Researcher: A phenylalanine juts from a helix of the target, a DUF1858 domain-containing protein from Bacillota, where a nanobody meets it. Both chains are numbered sequentially.

Target: MTVTKQSVIGDVLDYNVDTAEFFFAIGMHCLGCPASRGETIEEACAVHGTDADELVAKINEFLAAKAAGKN

Starting nanobody: DVQLQESGGGSVQAGGSLTLSCTASGLIDDFNVMGWYRQAPGKERELIATIFRYIPPIYKDSVQGRFIITRDNTGDNTKSTVTLQMNRLKPEDTAVYYCNTINLIGGPETWGQGTRVTVSS

Modeller: That is Phe24, near the target's acidic Asp18 and Glu21 and its loop from His29 to Cys33. Every complex here is modelled, so the outcomes are predictions rather than measurements.

Researcher: The first trial makes I102E and L104M in the binder's CDR3. Both old residues touch target Phe24, and Leu104 also meets Ala20 and Glu21. What happens?

Modeller: Predicted binding is about unchanged, so the starting design stays. Glu102 hydrogen-bonds to target His29, and Met104 forms a backbone hydrogen bond with target Leu31, without evident benefit.

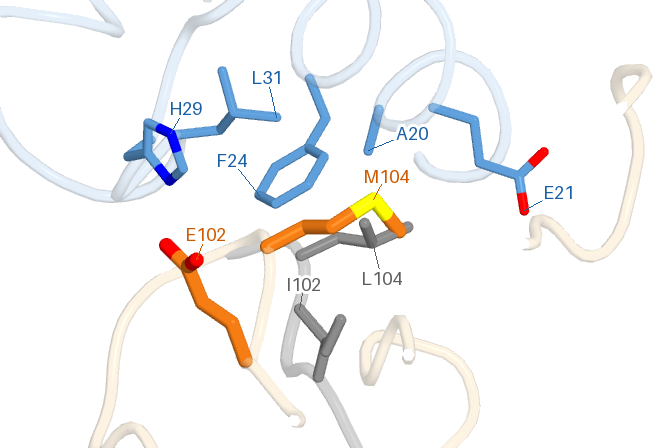
I102E and L104M near Phe24, His29 and Leu31, with old side chains gray, new ones orange and target residues blue. Here and below, any dashes link polar atoms that lie close in one sampled model; the text counts only contacts that most of the models share.

Researcher: What if that pair is joined by F31L in CDR1, where the phenylalanine rests against target Val17?

Modeller: This ranks better and becomes the best design so far. Leucine keeps the Val17 contact. As F31L alone separates these two trials, the smaller side chain probably fits better in this background.

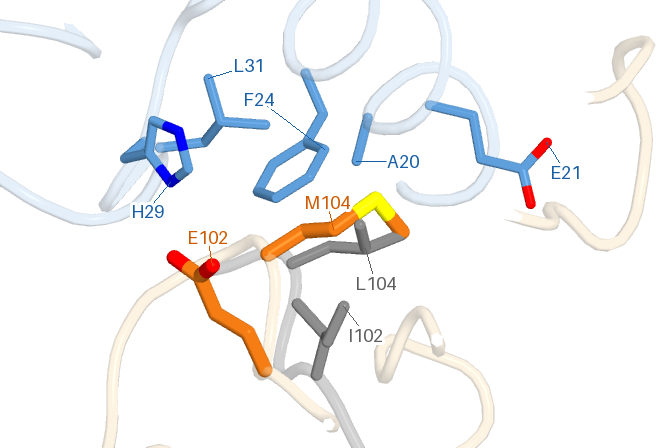
I102E and L104M beside target Ala20, Glu21, Phe24, His29 and Leu31.

Researcher: And L31I, at that same contact with Val17?

Modeller: A predicted loss, so leucine stays. Isoleucine still reaches Val17, and the contacts don't explain the difference.

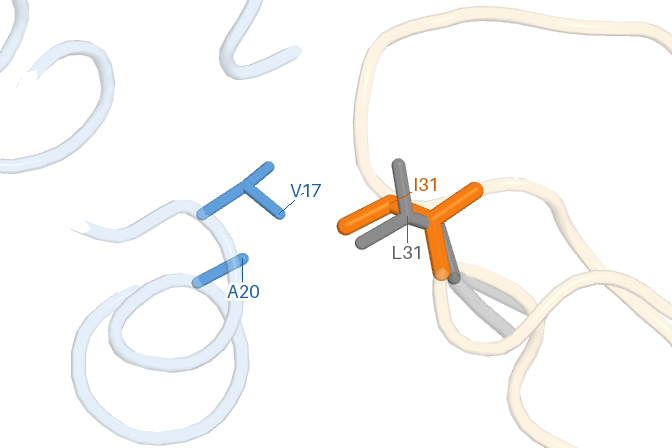
L31I beside target Val17 and Ala20.

Researcher: Next come L31K, Y54W and E102R. Binder Leu31 touches Val17, and Glu102 meets Phe24 and His29. Tyr54, in CDR2, lies against target Asp18, Glu21, Phe62 and Lys66, hydrogen-bonding to the first two.

Modeller: Predicted binding is greatly reduced. The binder cannot be placed reliably, and no single substitution can be blamed.

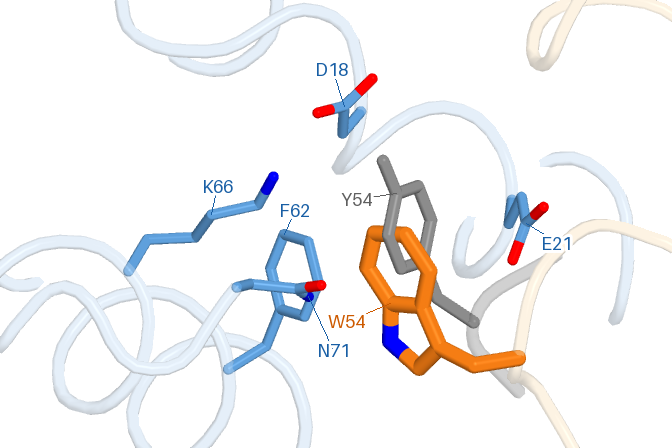
Y54W laid onto the earlier pose, near target Asp18, Glu21, Phe62 and Lys66.

Researcher: How about Y54R with I105V? Ile105, in CDR3, makes a backbone hydrogen bond to target Gly32.

Modeller: The pair comes out behind in the prediction. Valine keeps that bond. Arginine forms a salt bridge with Asp18 but loses Phe62 and Lys66, so charge pairing may not replace the ring's packing, though valine could share the cost.

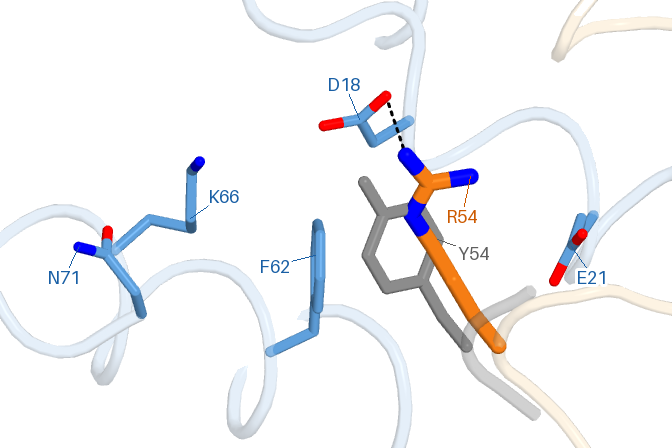
Y54R with target Asp18, Glu21, Phe62 and Lys66.

Researcher: And Y54D with I105S, replacing the same tyrosine and the residue bonded to Gly32?

Modeller: That ranks far worse. No dependable arrangement emerges, so there are no new contacts to interpret.

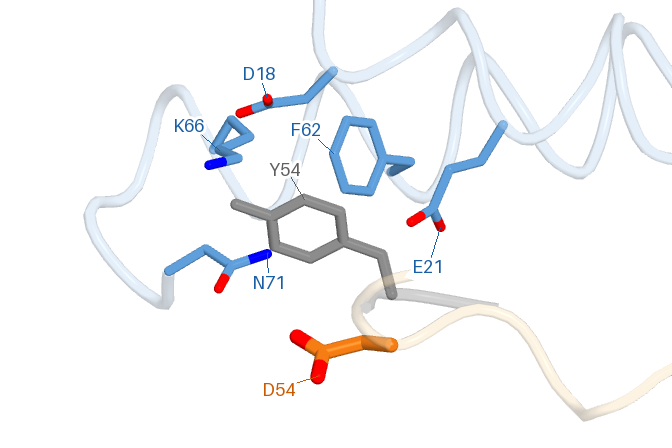
Y54D laid onto the earlier pose, near target Asp18, Glu21, Phe62 and Lys66.

Researcher: What does Y54D do alone, in the tyrosine's place by Asp18 and Glu21?

Modeller: It brings a large predicted loss. Asp54 holds no lasting contact, the binder shifts, and its Arg53 and Ile55 lose their backbone hydrogen bonds to Glu21. The two target acids probably repel a short, negative side chain.

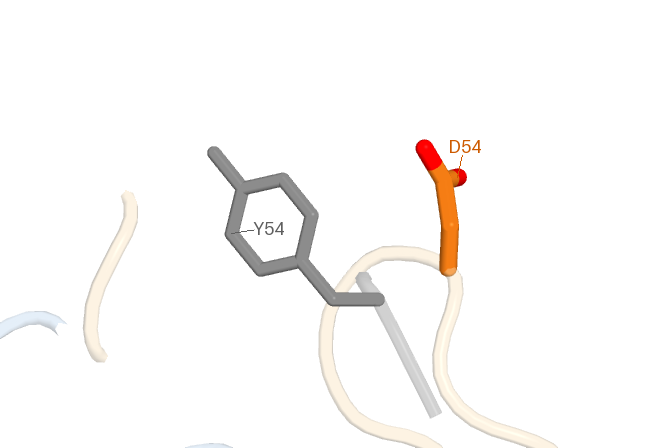
Y54D with the old binder laid onto the new pose, and no target residue close enough to draw.

Researcher: The next trial pairs E102L, at the Phe24 and His29 contact, with I105M, at the backbone link to Gly32.

Modeller: Predicted binding is sharply reduced. Methionine adds contacts with target Leu13, Leu31 and Gly32, but the His29 bond goes and binder Phe52 leaves target Ala25. Either substitution could be responsible.

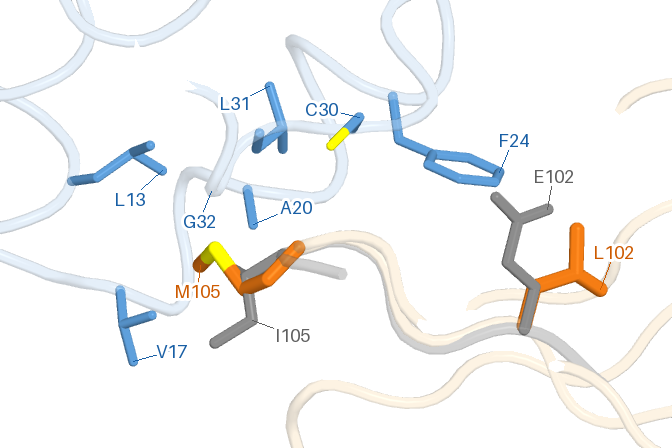
I105M and E102L near target Leu13, Phe24, Leu31 and Gly32.

Researcher: What about V33T, I58Y and E102N? Val33 in CDR1 touches Phe24, Ile58 in CDR2 touches Ala25, and Glu102 spans Phe24 and His29.

Modeller: They fall far behind in the prediction. Thr33 and Asn102 still meet Phe24, but the His29 bond disappears and Tyr58 finds no stable contact. More polar neighbours may suit Phe24 poorly, though the effects are entangled.

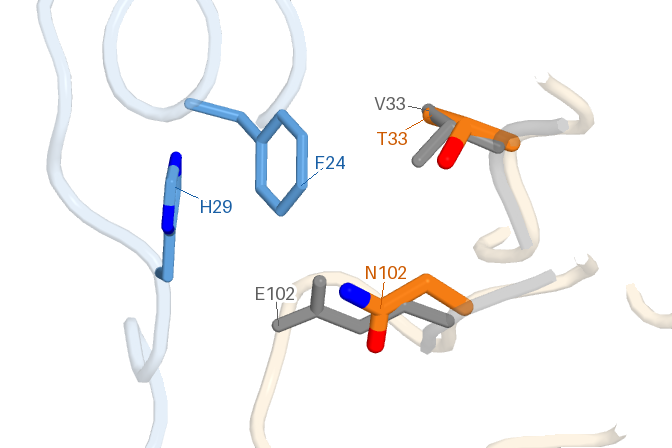
V33T and E102N beside target Phe24 and His29.

Researcher: Now F52I and G106P. Phe52, in CDR2, covers target Glu21, Phe24 and Ala25, while Gly106, in CDR3, only grazes target Cys30.

Modeller: The predicted loss is large. Ile52 retains only Glu21, and proline remains at the margin. Lost aromatic packing is a likely cause, and proline may also constrain the loop.

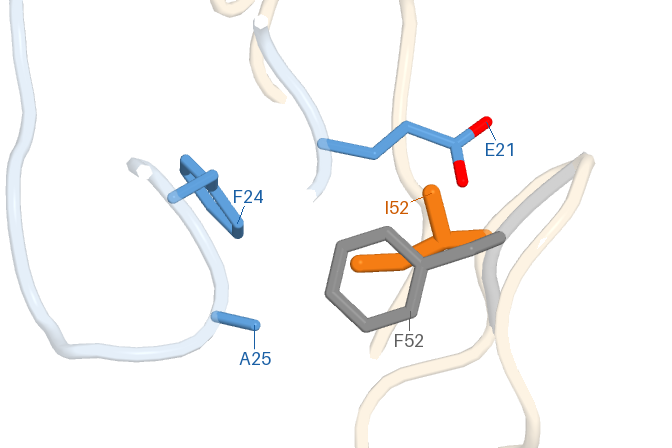
F52I beside target Glu21, Phe24 and Ala25.

Researcher: And F52L alone, in place of that ring over Glu21, Phe24 and Ala25?

Modeller: It ranks worse, so phenylalanine stays. Leucine also loses Phe24 and Ala25, suggesting that this position needs the ring's breadth as well as its hydrophobicity.

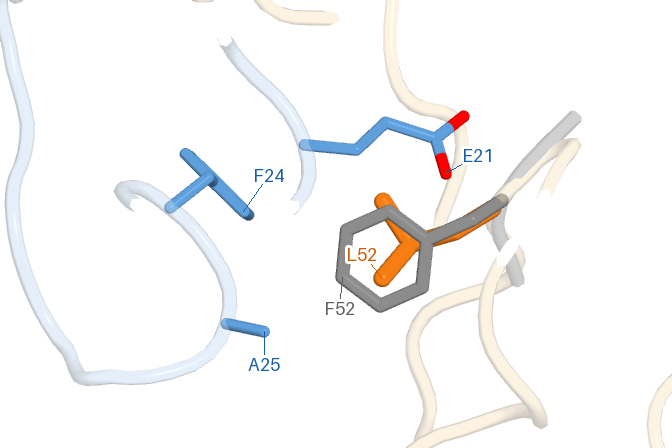
F52L beside target Glu21, Phe24 and Ala25.

Researcher: What of I105L, where isoleucine contributes its backbone bond to Gly32?

Modeller: Predicted binding is improved, making this the best design so far. Leucine keeps the bond and also nestles against target Leu31, a hydrophobic contact that plausibly explains the gain.

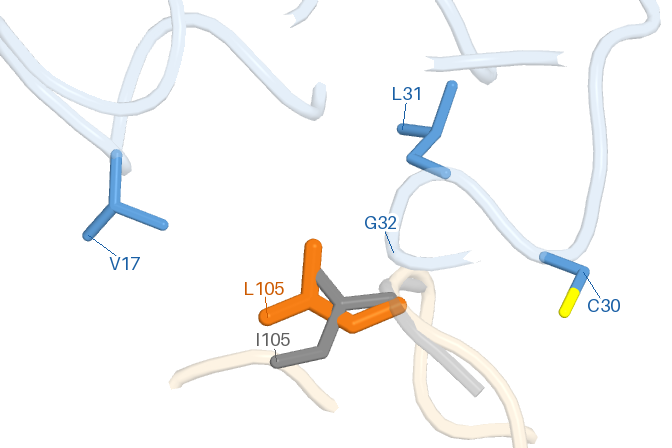
I105L near target Val17, Cys30, Leu31 and Gly32.

Researcher: Then I58V and L105G, where Ile58 meets Ala25 and Leu105 meets target Leu31 and Gly32?

Modeller: That ranks much worse. Valine scarcely reaches Ala25, glycine keeps only the backbone bond, and binder Tyr54 loses Lys66. Trimming both side chains probably removes too much packing.

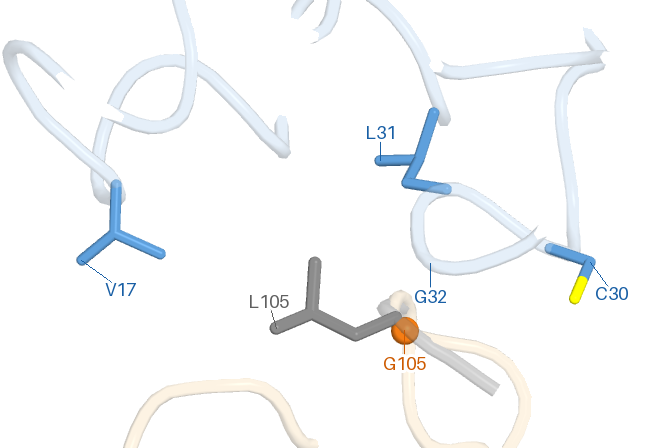
L105G near target Val17, Cys30, Leu31 and Gly32.

Researcher: Consider L31W, F52S and L105V. The old residues touch Val17, the patch around Phe24, and target Leu31 and Gly32, respectively.

Modeller: A large predicted loss, with the binder's placement uncertain. Removing the Phe52 ring probably contributes, given F52L, but all three remain suspects.

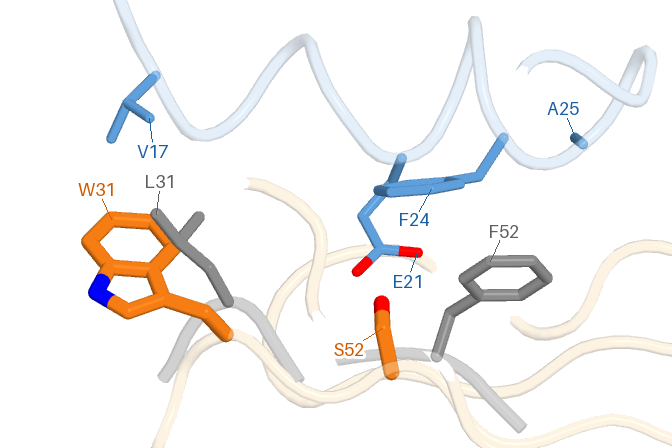
F52S and L31W near target Val17, Glu21, Phe24 and Ala25.

Researcher: How do L105I and P108A fare? Leu105 meets target Leu31 and Gly32, while Pro108, further along CDR3, has no consistent contact.

Modeller: They come out ahead in the prediction, giving a new best design so far. Ile105 now touches Val17 and makes backbone hydrogen bonds to both Leu31 and Gly32. Ala108 makes no firm contact. Since isoleucine trailed leucine with Pro108 present, removing the proline may let the loop settle differently.

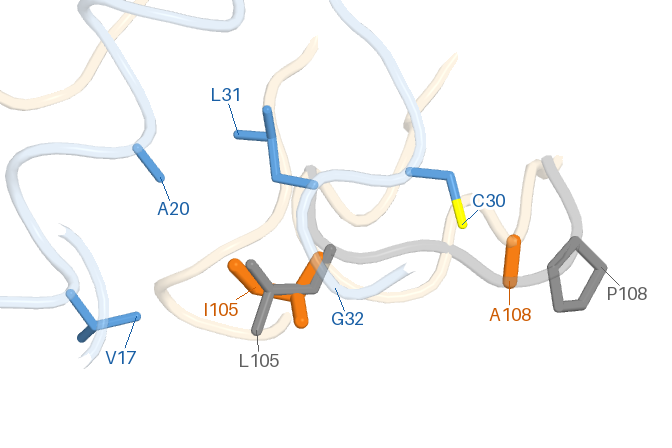
L105I and P108A with target Val17, Leu31 and Gly32.

Researcher: Next are T50I, R53K and G106N. Thr50, in CDR2, brushes Phe24, Arg53 bonds to Glu21 through its backbone, and Gly106 skims Cys30.

Modeller: Predicted binding is essentially unchanged, so none is kept. Ile50 sits more fully against Phe24, and Asn106 stays peripheral. Lys53 preserves the Glu21 bond, as expected of a backbone interaction.

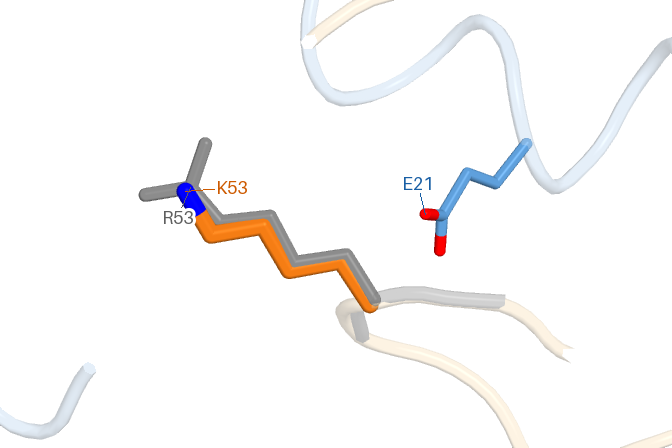
R53K beside target Glu21.

Researcher: And I105T, where isoleucine touches Val17 and bonds to the target loop's backbone?

Modeller: Predicted binding is reduced, so isoleucine stays. Threonine keeps both backbone bonds but loses Val17, suggesting that hydrophobic contact matters too.

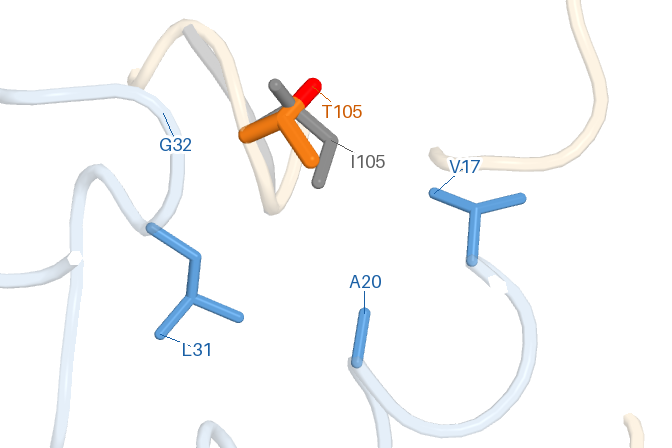
I105T near target Val17, Ala20, Leu31 and Gly32.

Researcher: What about G107A, at a CDR3 glycine that hardly reaches Cys30?

Modeller: It ranks about level and is not carried forward. Alanine rests against Cys30, but that small contact apparently adds little.

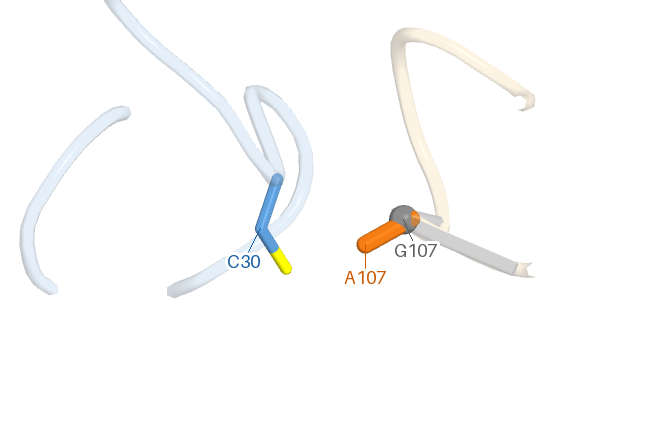
G107A beside target Cys30.

Researcher: Which design is best overall?

Modeller: The one carrying F31L, I102E, L104M and P108A. It ranks far better than the start, with a confidently predicted interface.

Final nanobody: DVQLQESGGGSVQAGGSLTLSCTASGLIDDLNVMGWYRQAPGKERELIATIFRYIPPIYKDSVQGRFIITRDNTGDNTKSTVTLQMNRLKPEDTAVYYCNTENMIGGAETWGQGTRVTVSS

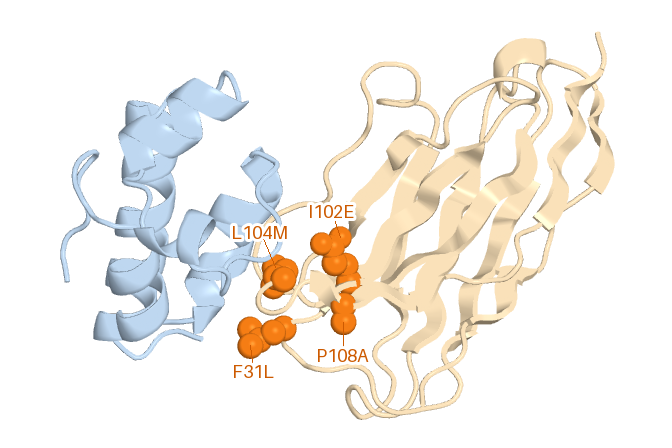
The final complex, with the target pale blue, the binder pale orange and side chains that differ from the start as orange spheres.

Researcher: So what does this target want from a binder?

Modeller: In CDR2, the predictions favor aromatic rings: Phe52 across target Glu21, Phe24 and Ala25, and Tyr54 bonding to Asp18 while reaching Phe62 and Lys66. The backbone at binder positions 53 to 55 holds Glu21, and Ile58 covers Ala25. In CDR1, they favor leucine at 31, against target Val17.

In CDR3, they favor backbone pairing with target Leu31 and Gly32, a hydrophobic side chain at 105 and, with isoleucine there, alanine over proline at 108. Glu102 and Met104 flank Phe24, with glutamate also bonding to His29, though that pair brings no predicted gain alone.

They disfavor aspartate at 54, a smaller aliphatic residue at 52, isoleucine at 31 and threonine at 105. Extra contacts alone do not ensure better predicted binding.